# Fitting a small helical binder to the sigma factor rfaY

How does a small protein hold on to a surface that is oily in one place and charged right beside it? Nonpolar side chains need a close fit, while polar groups need partners to replace the water they lose. That is the problem at our site on the probable RNA polymerase sigma factor rfaY, from Planctomycetota.

Here is the target: MDETARQATRQWTLAQPAVSAFVTSMVRDFGDRDDVLQEVAVAVIESYDSYDPELPFVPWAIGVARNQVNLYMRNRRKDLLVFDDDAIACLAVAIPTVAQQDSAKLDFVTECLGGLENRARRLFELRYQKNMKPAAIAERVDMSANSVAKALQRIRDRVRNCVERKSVEAMS

And here is our starting minibinder, 80 residues long: MSYEELFKKYFSKLKKYLDEEAEKLGIKPPSEEIARALFNFFLEKFQLSHGDPEEDEELVDEEMKDFAKRFVEAYKEAQQ

This is the structural model for those sequences.
Amino acid sequence: MDETARQATRQWTLAQPAVSAFVTSMVRDFGDRDDVLQEVAVAVIESYDSYDPELPFVPWAIGVARNQVNLYMRNRRKDLLVFDDDAIACLAVAIPTVAQQDSAKLDFVTECLGGLENRARRLFELRYQKNMKPAAIAERVDMSANSVAKALQRIRDRVRNCVERKSVEAMS
Amino acid sequence: MSYEELFKKYFSKLKKYLDEEAEKLGIKPPSEEIARALFNFFLEKFQLSHGDPEEDEELVDEEMKDFAKRFVEAYKEAQQ
């Protein structure tokens, strides 16, 4: 791996939180989101020679991400994104700024989700990451819809309490 | 609630707060396309942090207002 490839990888690693926040705003399905993010990473590395290093990297990387989101949207026959270059430049600053201000809470959510048992984590994932309603989840996991709804309430409360506890500890 | 129902219920409020914050700072408000992207981002962040938005409309309103203020402040800096 030559120096150009190392530099591209380093720049991508630094831009990844901003690009992830942008893709998150556009692609709601978690599996599709991961696929789009992987395609963005590939496109950034493969297109790095066309990046002008005298210009900010993050706006360029978000432009690459917009192109990948548009490809994804076209494959789903959805309306394409119409962000001009000025909008991309503003989003490249504003999204990471807002995401960074909340990043401690998002990190706590991830940690708190890691503390759930496999069944609870699966229920949470189906409900909030796959957008399945309790009745559909119930069919998938062989539970009653009421049992799924009650389990999700307990899981949400546990995650919320865990995040709140970690937030208080981080401030002390 | 479905995404479509949440969007119908809350999107115009997010757009209103974005416009109000932009006016306070003397800048052009974010476009509707930007506001739609922000709504998706806000909704997911809210659901992961606080749970279902239909269970506490006052919390949604408070968090949305704070989110709009913080974004427009960053958006203004990006224009300068």

All the structures and binding effects we discuss are computed predictions, not measurements. Each step changes the best design so far, the reference, and only improvements are carried forward.

## The binder's loop and second helix

We begin with D52L, in a binder loop, where Asp52 hydrogen-bonds to the target's Tyr128. Predicted engagement of the target stays about the same. Leucine finds no lasting partner, which suggests that the hydrogen bond is worth little. We keep Asp52.

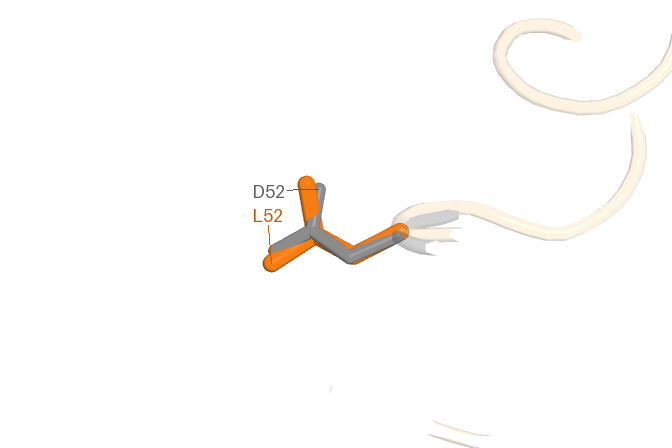
D52L, with the old binder overlaid on the new pose, the old side chain gray and the new orange; target residues, otherwise blue, are too distant to appear. Each close-up shows one of several predicted models, with close polar atoms joined by dashes; some don't hold up in repeat predictions, and the text doesn't count them.

Next comes L38G, in the second helix, where Leu38 has no stable contact with the target. The binding outlook is strongly positive in the prediction, and this becomes the reference. Gly38 only grazes the target's Ile95, but binder Ile34 now reaches target Ala87, and binder Ala37 reaches target Ser25 and Leu91. Removing bulk probably lets the helix settle closer.

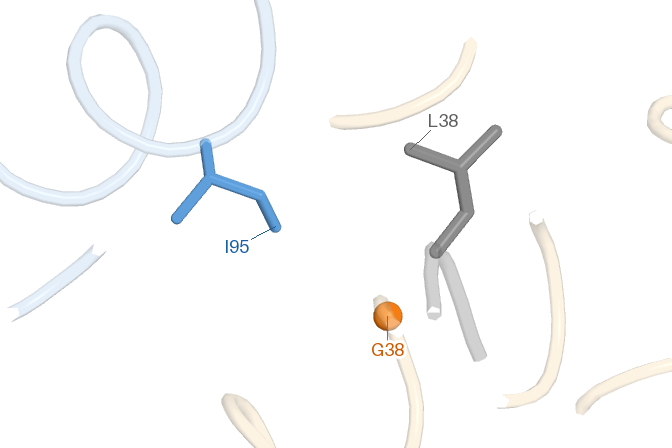
L38G, beside the target's Ile95.

## The faces of the helices

Now we pair E44Q with A74M. Binder Glu44 touches target Thr24 and forms a salt bridge with Arg33; binder Ala74, in the third helix, lies against target Ala94 and Thr97. Should the pair be adopted, we expect the target to be held more weakly. Gln44 trades the bridge for a hydrogen bond to Thr24, while Met74 reaches target Val98, which binder Phe71 loses. Crowding is plausible, but we cannot separate the changes.

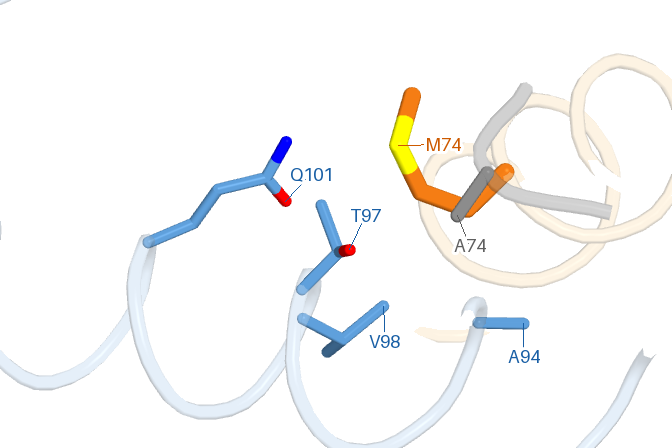
A74M, with the target's Ala94, Thr97, Val98 and Gln101.

Take A37V with A74S. Ala37 nestles against the target's Ser25, Phe83 and Leu91, and Ala74 against its Ala94 and Thr97. Relative to the reference, the pair greatly weakens the modelled association. Val37 exchanges Ser25 for target Met26, Ser74 keeps alanine's neighbours, and binder Phe71 loses target Leu91 and Ile95. Branched valine may wedge the helices apart, serine may be too polar, or both.

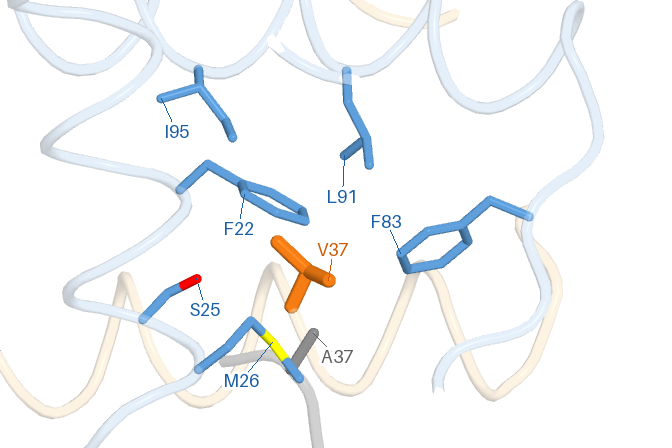
A37V, among target residues including Ser25, Met26, Phe83 and Leu91.

Our next step combines Y3E and F71W. Tyr3, in the first helix, leans on target Arg28; Phe71 covers target Leu91, Ala94, Ile95 and Val98. Set against the reference, the variant's predicted binding is judged far worse. Glu3 makes a salt bridge with Arg28, but Trp71 misses Val98 and the binder shifts. Perhaps the larger ring fits poorly, though either change could be responsible.

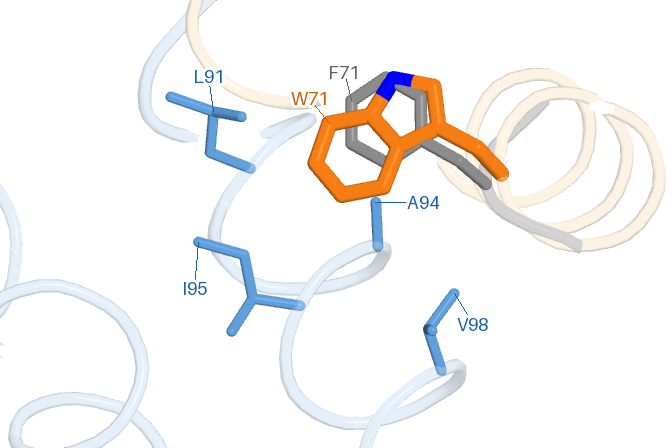
F71W, with the target's Leu91, Ala94, Ile95 and Val98.

Here we examine N40Y. Asn40, in the second helix, rests on target Ser25 and hydrogen-bonds to its backbone. Computed binding is diminished. Tyr40 lies against target Ala21 and Thr24 instead, and binder Ala37 also loses Ser25. The ring apparently cannot replace a well-placed hydrogen bond.

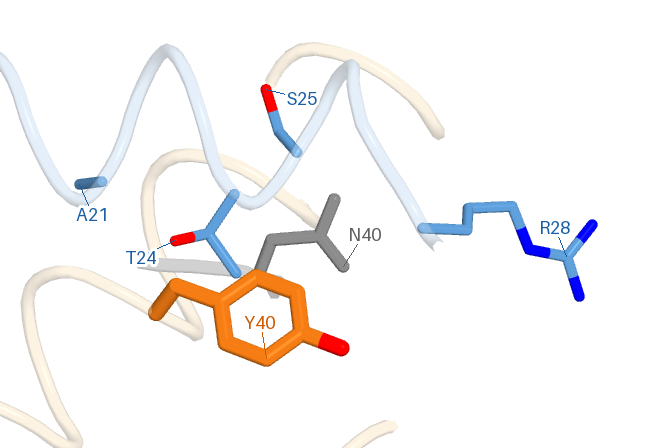
N40Y, near the target's Ala21, Thr24, Ser25 and Arg28.

## The helix tip and the aromatic positions

S49L takes us toward the end of the second helix, where Ser49 has no regular target partner. Predicted engagement intensifies, and Leu49 joins Gly38 in the reference. It meets target Lys105 and Leu106, and the binder repositions: its Gln47 and Leu48 backbones hydrogen-bond to target Arg156, and its Asp52 pairs with target Arg127. These gains seem to outweigh lost salt bridges to target Lys105 and Arg160.

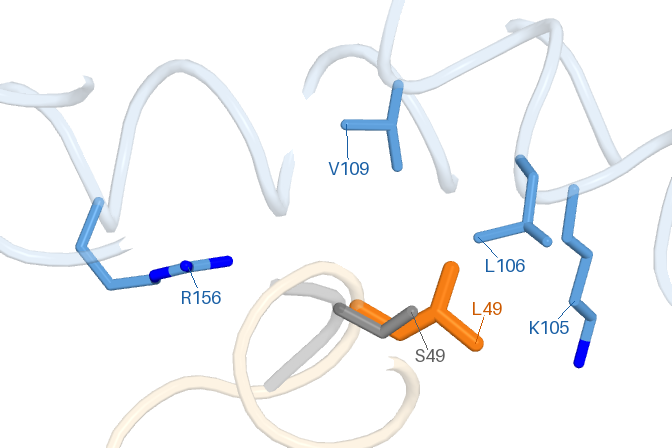
S49L, with the old binder overlaid on the new pose, beside target Lys105, Leu106, Val109 and Arg156.

What about F41L with F67Y? Binder Phe41 contacts target Ala21, Ile95 and Ala99, while binder Phe67 contacts target Val98. The predicted binding outlook is negative. Leu41 retains only Ile95, whereas Tyr67 still meets Val98. An underfilled space at binder position 41 is a reasonable guess, although the new hydroxyl at 67 may also cost something.

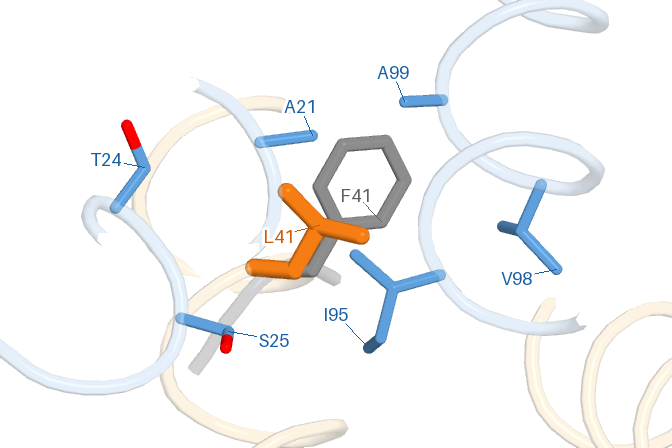
F41L, among target residues including Ala21, Ile95 and Ala99.

Then Y75E, in the third helix, where tyrosine sits against target Cys90. Should it be adopted, the target is expected to be held about equally tightly. Glutamate still touches Cys90, and nearby contacts are both gained and lost, so the ring seems dispensable. The reference keeps Tyr75.

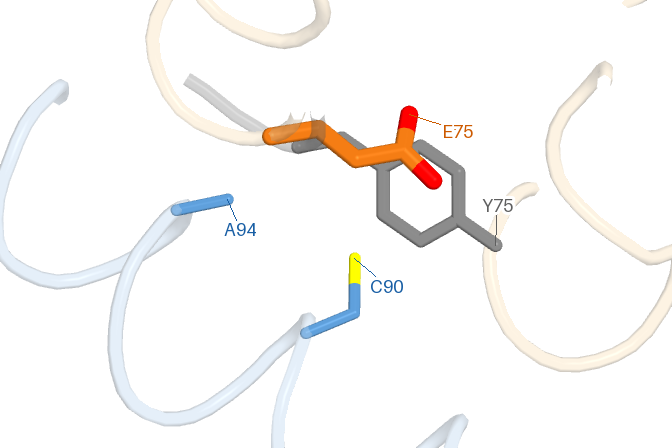
Y75E, beside the target's Cys90 and Ala94.

Now consider Y3L with F41Y. Tyr3 rests on target Arg28, and Phe41 on target Ala21, Ile95 and Ala99. Relative to the reference, the pair strengthens the predicted association, and we carry both forward. Leu3 moves to target Phe30 and Asn131. Tyr41 keeps the ring's contacts, adds target Val98 and hydrogen-bonds to target Asp102. Tyrosine plausibly suits this boundary between oily and charged surface, but we cannot apportion the credit.

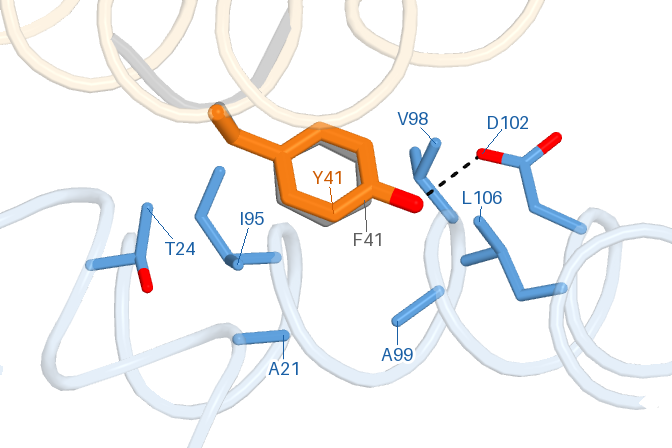
F41Y, among target residues including Ala21, Ile95, Val98, Ala99 and Asp102.

## Along the second helix

N40Q lengthens the binder side chain that hydrogen-bonds to the backbone of target Ser25. Compared with the reference, this variant's computed binding is judged much worse. Gln40 touches target Thr24 but loses that bond, and binder Ala37 parts from Ser25. Since the amide group is unchanged, reach is probably what matters.

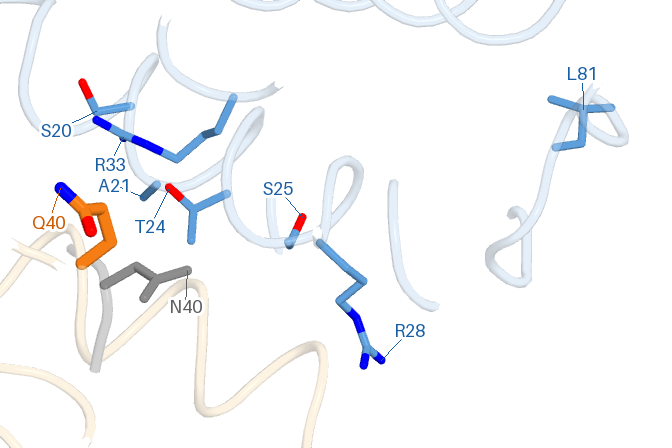
N40Q, among target residues including Thr24 and Ser25.

Here we look at L49G. Leu49 lies against target Lys105 and Leu106, with its backbone hydrogen-bonded to target Arg156. Modelled binding is diminished. Gly49 holds none of these contacts, and new salt bridges elsewhere apparently fail to compensate. Together with serine, this argues for nonpolar bulk here.

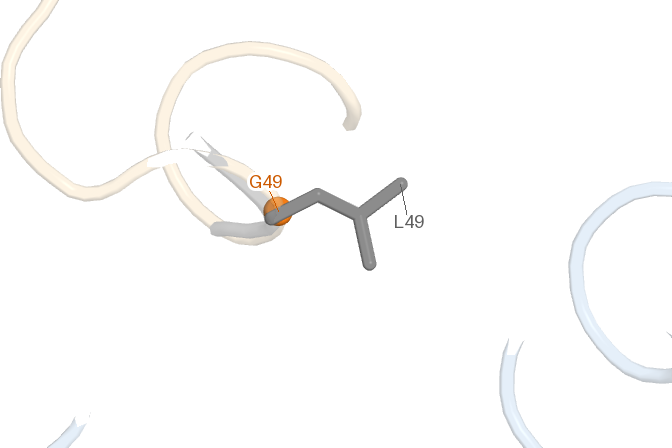
L49G, with the old binder overlaid on the new pose and no target residue near enough to draw.

With E44P, we replace a glutamate that hydrogen-bonds to target Thr24 and pairs with target Arg33. Predicted engagement persists essentially unchanged, and we keep Glu44. Pro44 merely brushes those residues. Proline also tends to strain helices, so the contacts do not explain this tolerance.

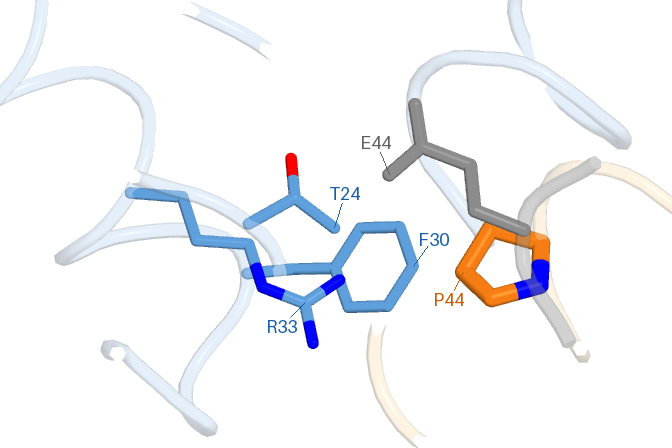
E44P, near the target's Thr24, Phe30 and Arg33.

## The rim and the third helix

We turn to E4Q with D52Y. Binder Glu4 skims target Arg28, and binder Asp52 forms a salt bridge with target Arg127. The computed binding outlook is negative. Gln4 has no lasting contact, while Tyr52 lies against target Arg127 and Tyr128 and hydrogen-bonds to target Asn131 and the Arg127 backbone. Elsewhere, binder Leu3 loses Asn131, and binder Gln47 loses its bond to target Arg156. The new contacts may displace better ones, though neither change is tested alone.

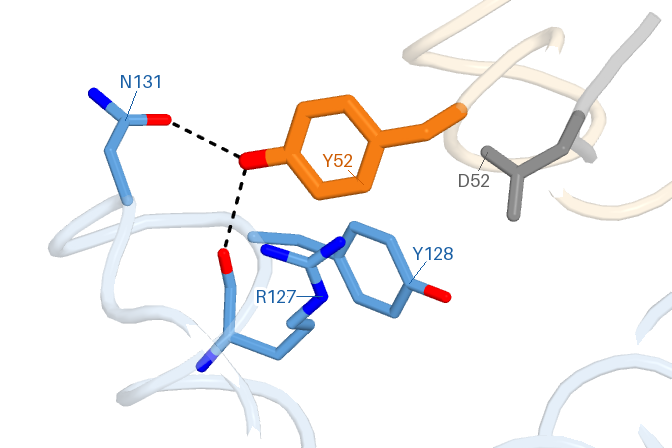
D52Y, with the target's Arg127, Tyr128 and Asn131.

F71L shrinks the side chain spanning target Leu91, Ala94, Ile95 and Val98. Should it be adopted, we predict about the same hold on the target, so Phe71 stays. Leu71 keeps only Val98, but binder Arg70 now rests on that valine and hydrogen-bonds to its backbone, which may compensate.

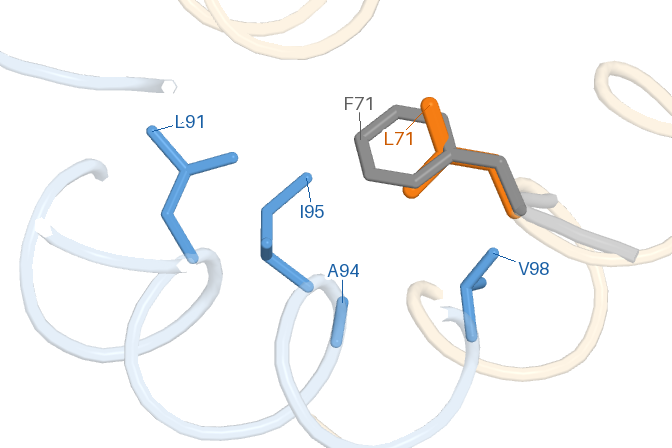
F71L, with the target's Leu91, Ala94, Ile95 and Val98.

## The whole interface

The best design of the series carries Y3L, L38G, F41Y and S49L. It is predicted to bind far better than the start, and its interface is modelled with confidence.

Its sequence is: MSLEELFKKYFSKLKKYLDEEAEKLGIKPPSEEIARAGFNYFLEKFQLLHGDPEEDEELVDEEMKDFAKRFVEAYKEAQQ

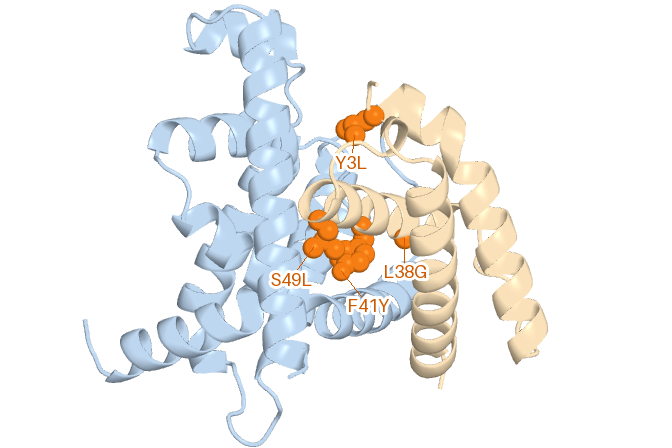
The final complex, with the target pale blue, the binder pale orange and side chains that differ from the start as orange spheres.

So what does this target want? The predictions favor a second helix that can approach closely, with glycine rather than leucine at binder position 38. They favor Asn40 for reaching the backbone of target Ser25, and nonpolar Leu49 against target Lys105 and Leu106. Single changes support each of these.

Paired changes suggest, less firmly, leucine at binder position 3, small alanines at 37 and 74, and tyrosine at 41, linking the nonpolar patch to target Asp102. Binder positions 44, 52, 71 and 75 each tolerate at least one substitution.

The predictions discourage longer side chains at binder position 40, stripping the side chain from 49, and possibly extra bulk at 37, 52, 71 or 74. Overall, they favor a close fit and well-placed hydrogen bonds over simply adding contacts.